Q: An aspartate on one of the target's strands has a glutamate of the binder close by, like charge facing like. It belongs to a transthyretin-like family protein from Rhabditida, possibly a single domain of it, and its partner is a 94-residue minibinder.

The target sequence is: MHFLTKLLLCALIGFSFAFRKQGVAVKGRLMCGGIPLRNAKVKIYDLDRNPGDSDDLLDENFTDKDGRFALTGTTRELTDIEPVLYIYHDCEDGIRPCQKRITVDVPKRFIHRGRPTDWMDVGTMELSMTYPNQDRSCDN

The starting binder is: ELDVDKLIKEYIKLIKKFEPVLGAHAQLQDLDDPEYIAYEVFEGKVKTKGLSKKQKEFYNESKKFYEIAKKIKDKEKKDILYELIANSLAVALQ

Backbone model:
Amino acid sequence: MHFLTKLLLCALIGFSFAFRKQGVAVKGRLMCGGIPLRNAKVKIYDLDRNPGDSDDLLDENFTDKDGRFALTGTTRELTDIEPVLYIYHDCEDGIRPCQKRITVDVPKRFIHRGRPTDWMDVGTMELSMTYPNQDRSCDN
Amino acid sequence: ELDVDKLIKEYIKLIKKFEPVLGAHAQLQDLDDPEYIAYEVFEGKVKTKGLSKKQKEFYNESKKFYEIAKKIKDKEKKDILYELIANSLAVALQ
């Protein structure tokens, strides 16, 4: 192994780090009982499955008057990101203090190098439905 | 004259009637064209052979709404109904 070969490998590794910017884009519309769900909090997180690591928030916003949202998030990581969409709501929940949270996995094909160019569109979601990956969260 | 807001509410009642877990975590991908997705489900090669009795009933009831949705002229409301149908069927047909 030549010294110049090791220098070229280090340069290629450094080039890979510059290109490890990863991005996702997710959009959709939320309803409760057929009525647009306004001002619902939505978030994209990068889940960190490494022991001891916390999840990273990539983007967050509130749904608009038509229940629509659009989130884009970018980050730089050595490993492929594991993005999820969190939807927080109180649809048919009365006055309970912690919200329902729906978790939607983002398929790997929507993870782009750099800025995302393709949107994952979850379409129209009726939140009075039962969602199996729905839990309660006070961290909205 | 077609009352699309009423259709959307009636479809939501259908979803809730066909209980319980529609597996909403699994979303249809590429809902950029919800009309095409619905077409592939109801008129394409999607097989119903392995479906439970309840899943088959939900599929057939949803197909009635799909046939009405074809006649909707308001594109935004048509897309809403198609998106609701597509997402509900993704759950039911897993």

How do they fit together?

A: All structures here, and all effects on binding, are computed predictions rather than measurements. That aspartate is the target's D121, near binder E83 on helix 4. This helix lies against the target's strands around R29 and T124, helix 1 runs past target E126 to M129, and a binder loop reaches target M125, R109 and F110. Each design is compared with the template, the best design so far.

Q: What happens with K16D in helix 1 and A24D in the loop?

A: The pair underperforms badly in silico, and no reliable pose emerges. In the template, binder K16 forms a salt bridge with target E92 and rests on S128, while binder A24 only grazes target T130 to P132. An aspartate at 16 would turn attraction into repulsion, a plausible cause, though A24D may contribute.

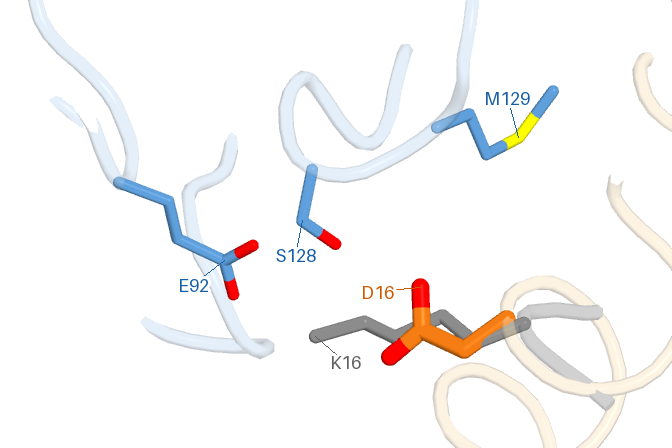
K16D laid onto the template's pose near target E92, S128 and M129, with the old side chain gray, the new one orange and the target's residues blue. Each close-up shows one of several predicted models, with close polar atoms joined by dashes; only those that persist from model to model count as bonds in the text.

Q: And Q29M, in the binder's loop?

A: The predicted effect is about neutral. The glutamine has no consistent partner, whereas methionine lies against target V104 and M120. That added nonpolar contact brings no evident gain, and the template stays.

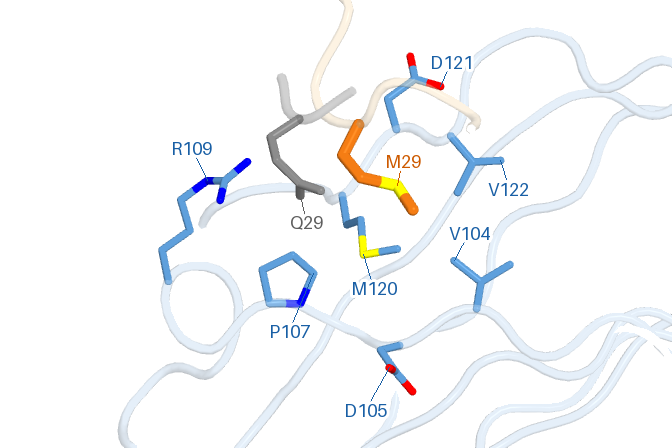
Q29M with target V104, D105, M120 and D121.

Q: How does I12R in helix 1 fare?

A: It is far inferior by the score. Binder I12 packs against target E126, and an arginine might be expected to pair with that acid, yet the complex can no longer be placed with confidence. Perhaps the spot suits a compact nonpolar group lying along the glutamate's carbon chain.

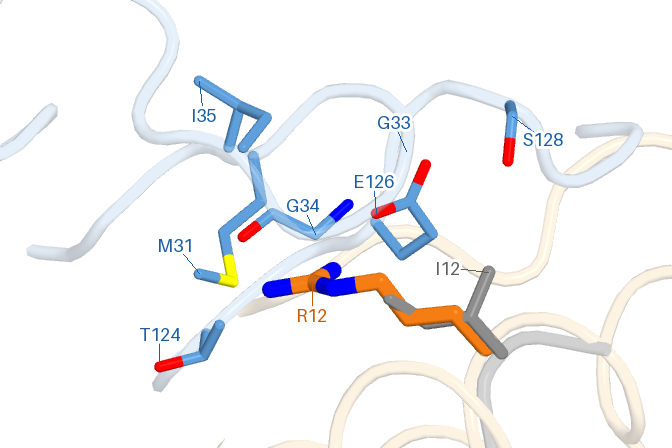
I12R laid onto the template's pose near target G33, E126 and S128.

Q: What about A24N together with I80L on helix 4?

A: This design underperforms, and its pose is uncertain. Binder I80 nestles against target R29, M31 and T124. Leucine is just as nonpolar but branches farther from the backbone, so it may fit less well. The asparagine, replacing an alanine at the interface's edge, could also be responsible.

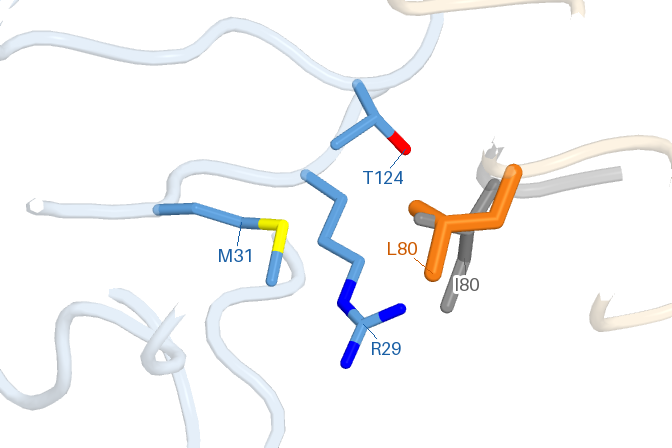
I80L with target R29, M31 and T124.

Q: Suppose K16D is paired with E83S.

A: The predicted effect is strongly negative, with no dependable binding mode. Binder E83 lies on target G123 and T124 and hydrogen bonds to the latter's side chain and backbone, which a shorter serine might not manage. But K16D again puts an acid near target E92, so this says little about the serine itself.

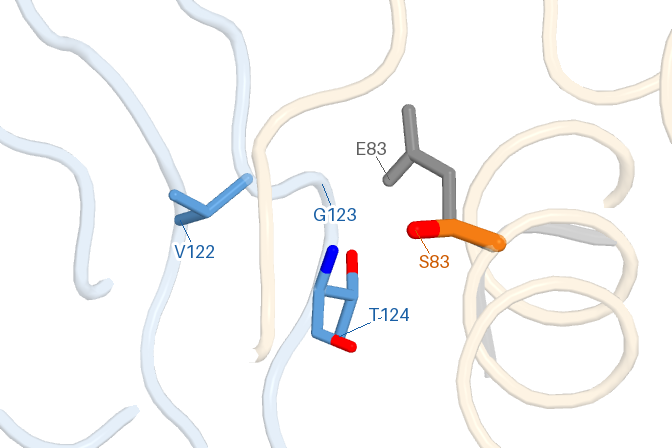
E83S laid onto the template's pose beside target V122, G123 and T124.

Q: What do Q27G and E83Y do?

A: By the score they are much inferior, and the prediction settles on no clear pose. Glycine removes the side chain that binder Q27 lays on target M125 and likely loosens the loop. Tyrosine puts a bulky ring where the binder closely approaches target G123 and T124. Either could do harm.

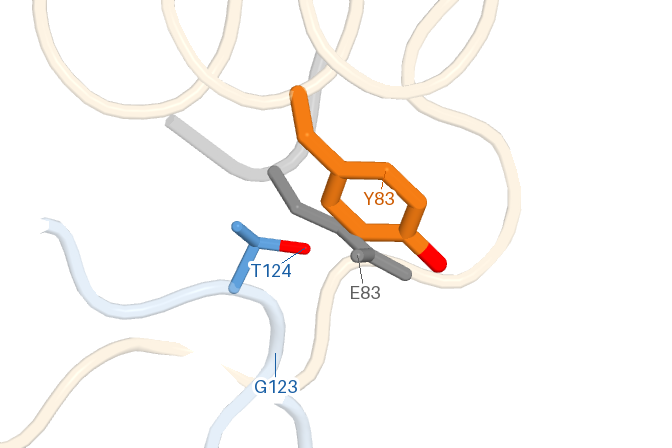
E83Y beside target G123 and T124.

Q: And L31M in the loop with E83S?

A: This design outperforms the template by a wide margin in silico. Binder L31 only brushes the target's strand, but binder M31 packs on V122 and G123 and makes a backbone-to-backbone hydrogen bond with D121. Binder S83 still touches target T124, without the glutamate's hydrogen bonds or its charge near D121. Binder Q29 also gains a hydrogen bond to the backbone of target D105 and contact with M120.

Relieved repulsion and a better-seated loop are both plausible reasons, and neither substitution is isolated. Both enter the template.

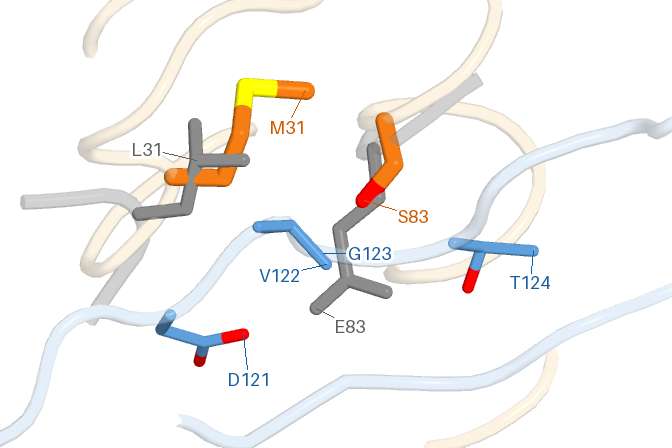
E83S and L31M along target D121, V122, G123 and T124.

Q: What does D30G do to that loop?

A: Its predicted effect is negative. Binder D30 forms a salt bridge with target R109 and leans on F110, and glycine hardly reaches either. Binder L28 picks up target V104, V122 and M125, but binder Q27 loses M125 and its hydrogen bond to V122's backbone, and binder Q29 loses its bond to D105. The aspartate seems to hold the loop in place as well as supply charge.

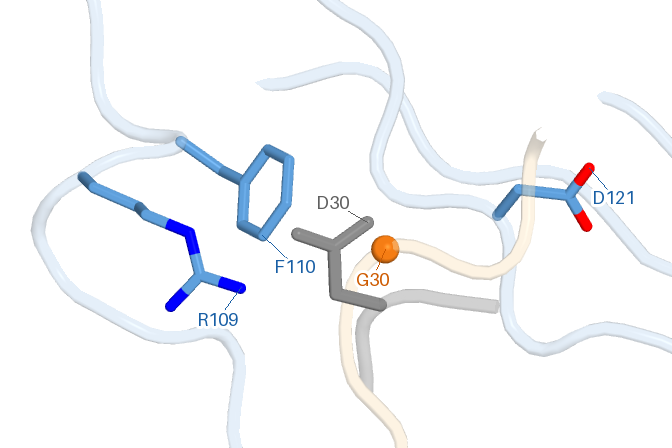
D30G near target R109, F110 and D121.

Q: How about I15K with D30M?

A: The design is far inferior by the score and has no trustworthy pose. Lysine brings a charge to where binder I15 packs on target M129, while methionine at 30 cannot form the salt bridge with target R109. Both look like chemical mismatches, though their shares are unknown.

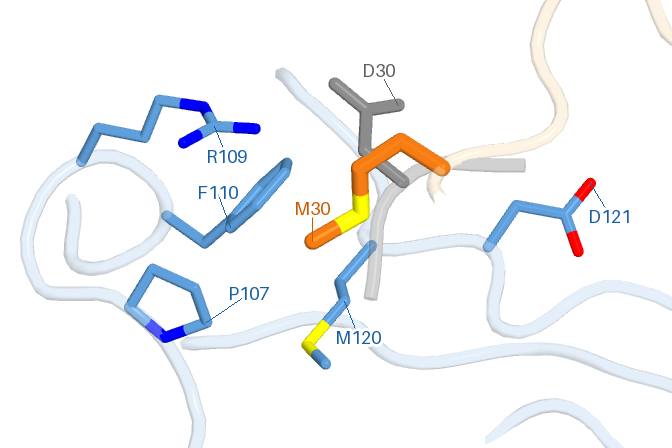
D30M near target R109, F110 and D121.

Q: What comes of K16Q and A24T?

A: Together they underperform in silico. Binder Q16 hydrogen bonds to target S128 but gives up the salt bridge to E92. Binder T24 touches target Y131 as well as P132, which the alanine already contacts in this template. The lost charge pair may outweigh those additions, although the threonine could itself be unfavorable.

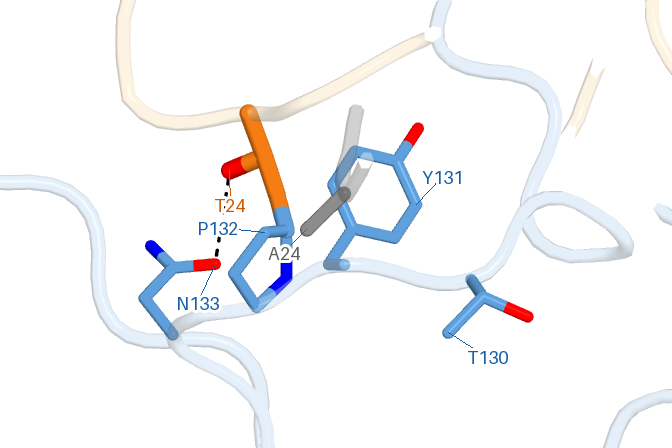
A24T near target T130, Y131 and P132, with the old binder laid onto the new pose.

Q: And E19H, in helix 1?

A: The predicted effect is negative. Binder E19 lies on target M129 and T130 and hydrogen bonds to both the side chain and backbone of T130. Histidine keeps only the M129 contact. Some packing appears elsewhere, such as binder I12 on target G33, but binder Q27 loses its hold on target V122 and M125. The glutamate's reach and hydrogen-bond acceptors probably help position the helix.

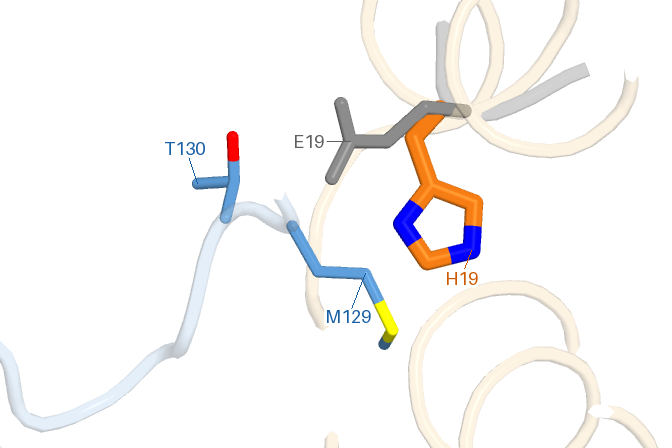
E19H with target M129 and T130.

Q: What of K9D in helix 1 with I80Y?

A: They underperform severely, leaving the binder's placement unresolved. Binder K9 merely skims the target's G33 to I35 loop, whereas binder I80 sits against target R29, M31 and T124. A tyrosine may be too large there, but the charge reversal at 9 cannot be excluded.

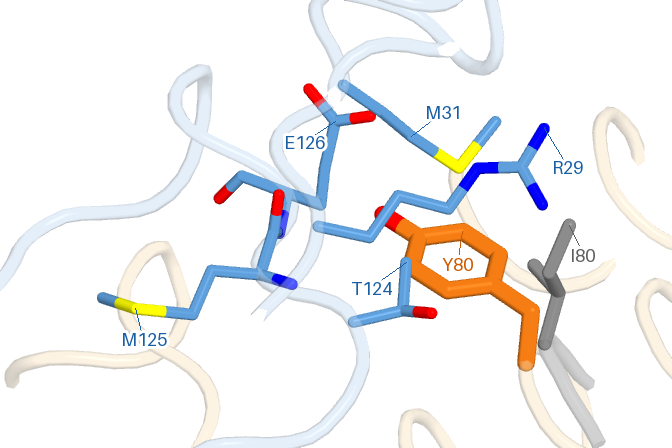
I80Y laid onto the template's pose near target R29, M31 and T124.

Q: What if I12N and E19N are combined?

A: The predicted effect is heavily negative, and the binder shifts. Its N12 leaves target E126 for G33 and G34 and hydrogen bonds to S128, while its N19 scarcely reaches target T130. Binder I8 and I15 find new contacts, but binder A24 and Q27 lose theirs with target P132, V122 and M125. Here the new contacts appear to reflect displacement more than a better fit.

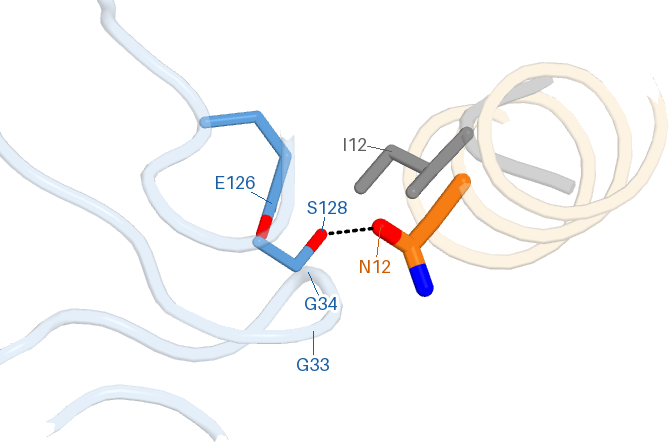
I12N among target G33, G34, E126 and S128.

Q: And D30E with M31P in the binder's loop?

A: The result is much inferior by the score, with no convincing pose. Proline lacks an amide hydrogen and restricts the backbone, so it could disrupt the pairing of binder M31 with target D121. Glutamate keeps the charge that faces target R109, but its extra length may also matter.

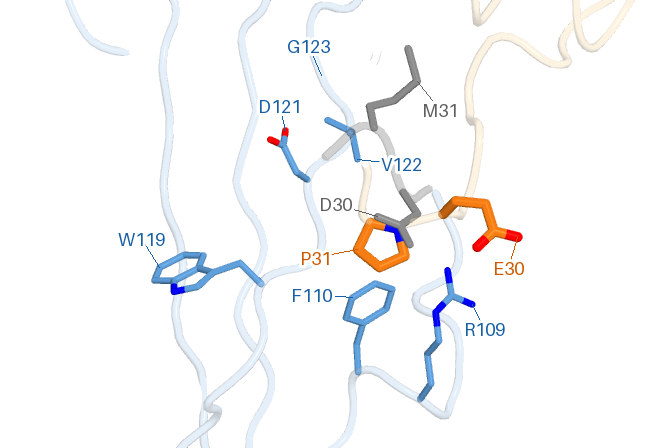
M31P and D30E laid onto the template's pose near target R109, F110, D121 and V122.

Q: How do the binder's Q29R and E76D fare?

A: They outperform the template in silico, and both are carried forward. Binder R29 keeps the glutamine's hydrogen bond to the backbone of target D105 and its packing on P107 and M120. It adds a salt bridge with D105, contact with V104 and a backbone hydrogen bond with D121. On helix 4, binder D76 retains the salt bridges to target R29 and R68 but no longer packs on that R29.

Arginine suits a nonpolar patch with an acid beside it, which may explain the gain, but E76D's part cannot be separated.

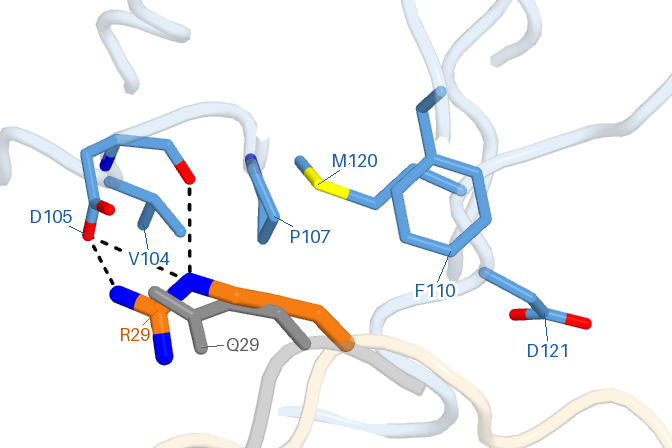
Q29R with target V104, D105, P107, M120 and D121.

Q: What does G23K do in the loop?

A: It is inferior by the score. Neither glycine nor lysine makes lasting contact with the target, yet binder R29 loses its hydrogen bond to the backbone of target D105. Direct contacts do not explain this; glycine may allow a turn that lysine strains.

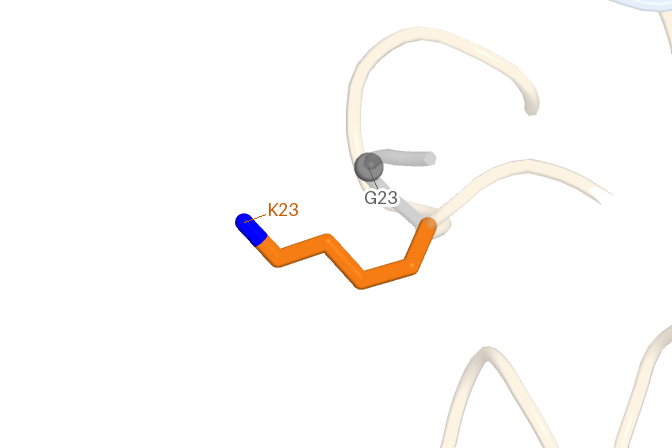
G23K, with no target residue close enough to be drawn.

Q: And I15M in helix 1?

A: The predicted effect is positive, and the substitution joins the template. Both side chains pack on target M129, so the contacts give no clear reason. A longer, more flexible nonpolar chain may simply mold to it better.

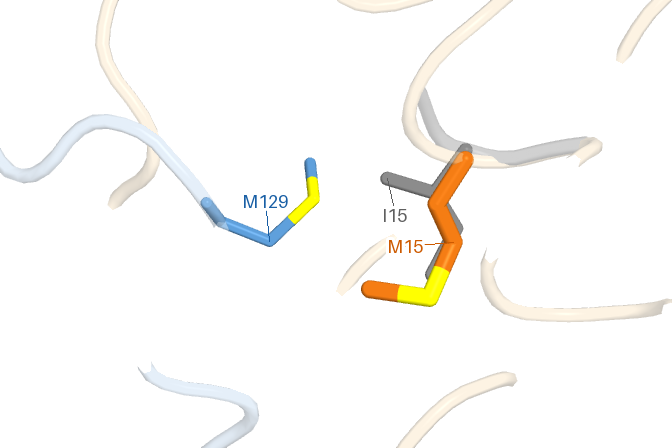
I15M against target M129.

Q: Which design is best overall?

A: The one carrying I15M, Q29R, L31M, E76D and E83S. It is far superior to the start by the score, and its interface is predicted with confidence.

Its sequence is: ELDVDKLIKEYIKLMKKFEPVLGAHAQLRDMDDPEYIAYEVFEGKVKTKGLSKKQKEFYNESKKFYEIAKKIKDKDKKDILYSLIANSLAVALQ

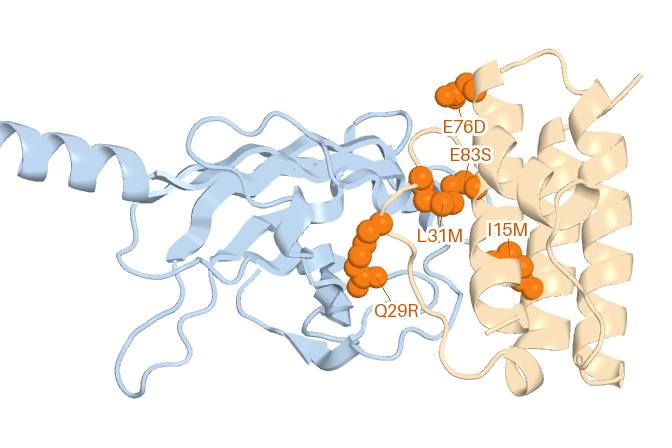
The whole final complex, with the target pale blue, the binder pale orange and the side chains that differ from the start as orange spheres.

Q: So what does this target want from a binder?

A: The predictions favor a loop whose backbone, at binder positions 29 to 31, hydrogen bonds to target D121. In that loop they favor arginine at 29 for target D105, aspartate at 30 for R109, methionine at 31 over V122 and G123, and glutamine at 27 against V122 and M125. Just before it, glycine is preferred at 23, and binder H25 pairs its backbone with target T130.

On helix 1, they favor isoleucine at 12 against target E126, methionine at 15 against M129, lysine at 16 for E92 and glutamate at 19 for T130. On helix 4, the best design has an acid at 76 for target R29 and R68, isoleucine at 80 and a small, uncharged serine at 83 against T124. Several of these preferences rest on paired substitutions and are less certain.

The predictions argue against arginine at binder position 12, histidine at 19, lysine at 23 and glycine at 30. More tentatively, they disfavor an acid at 16, a charge at 15, proline at 31 and aromatic bulk at 80 or 83.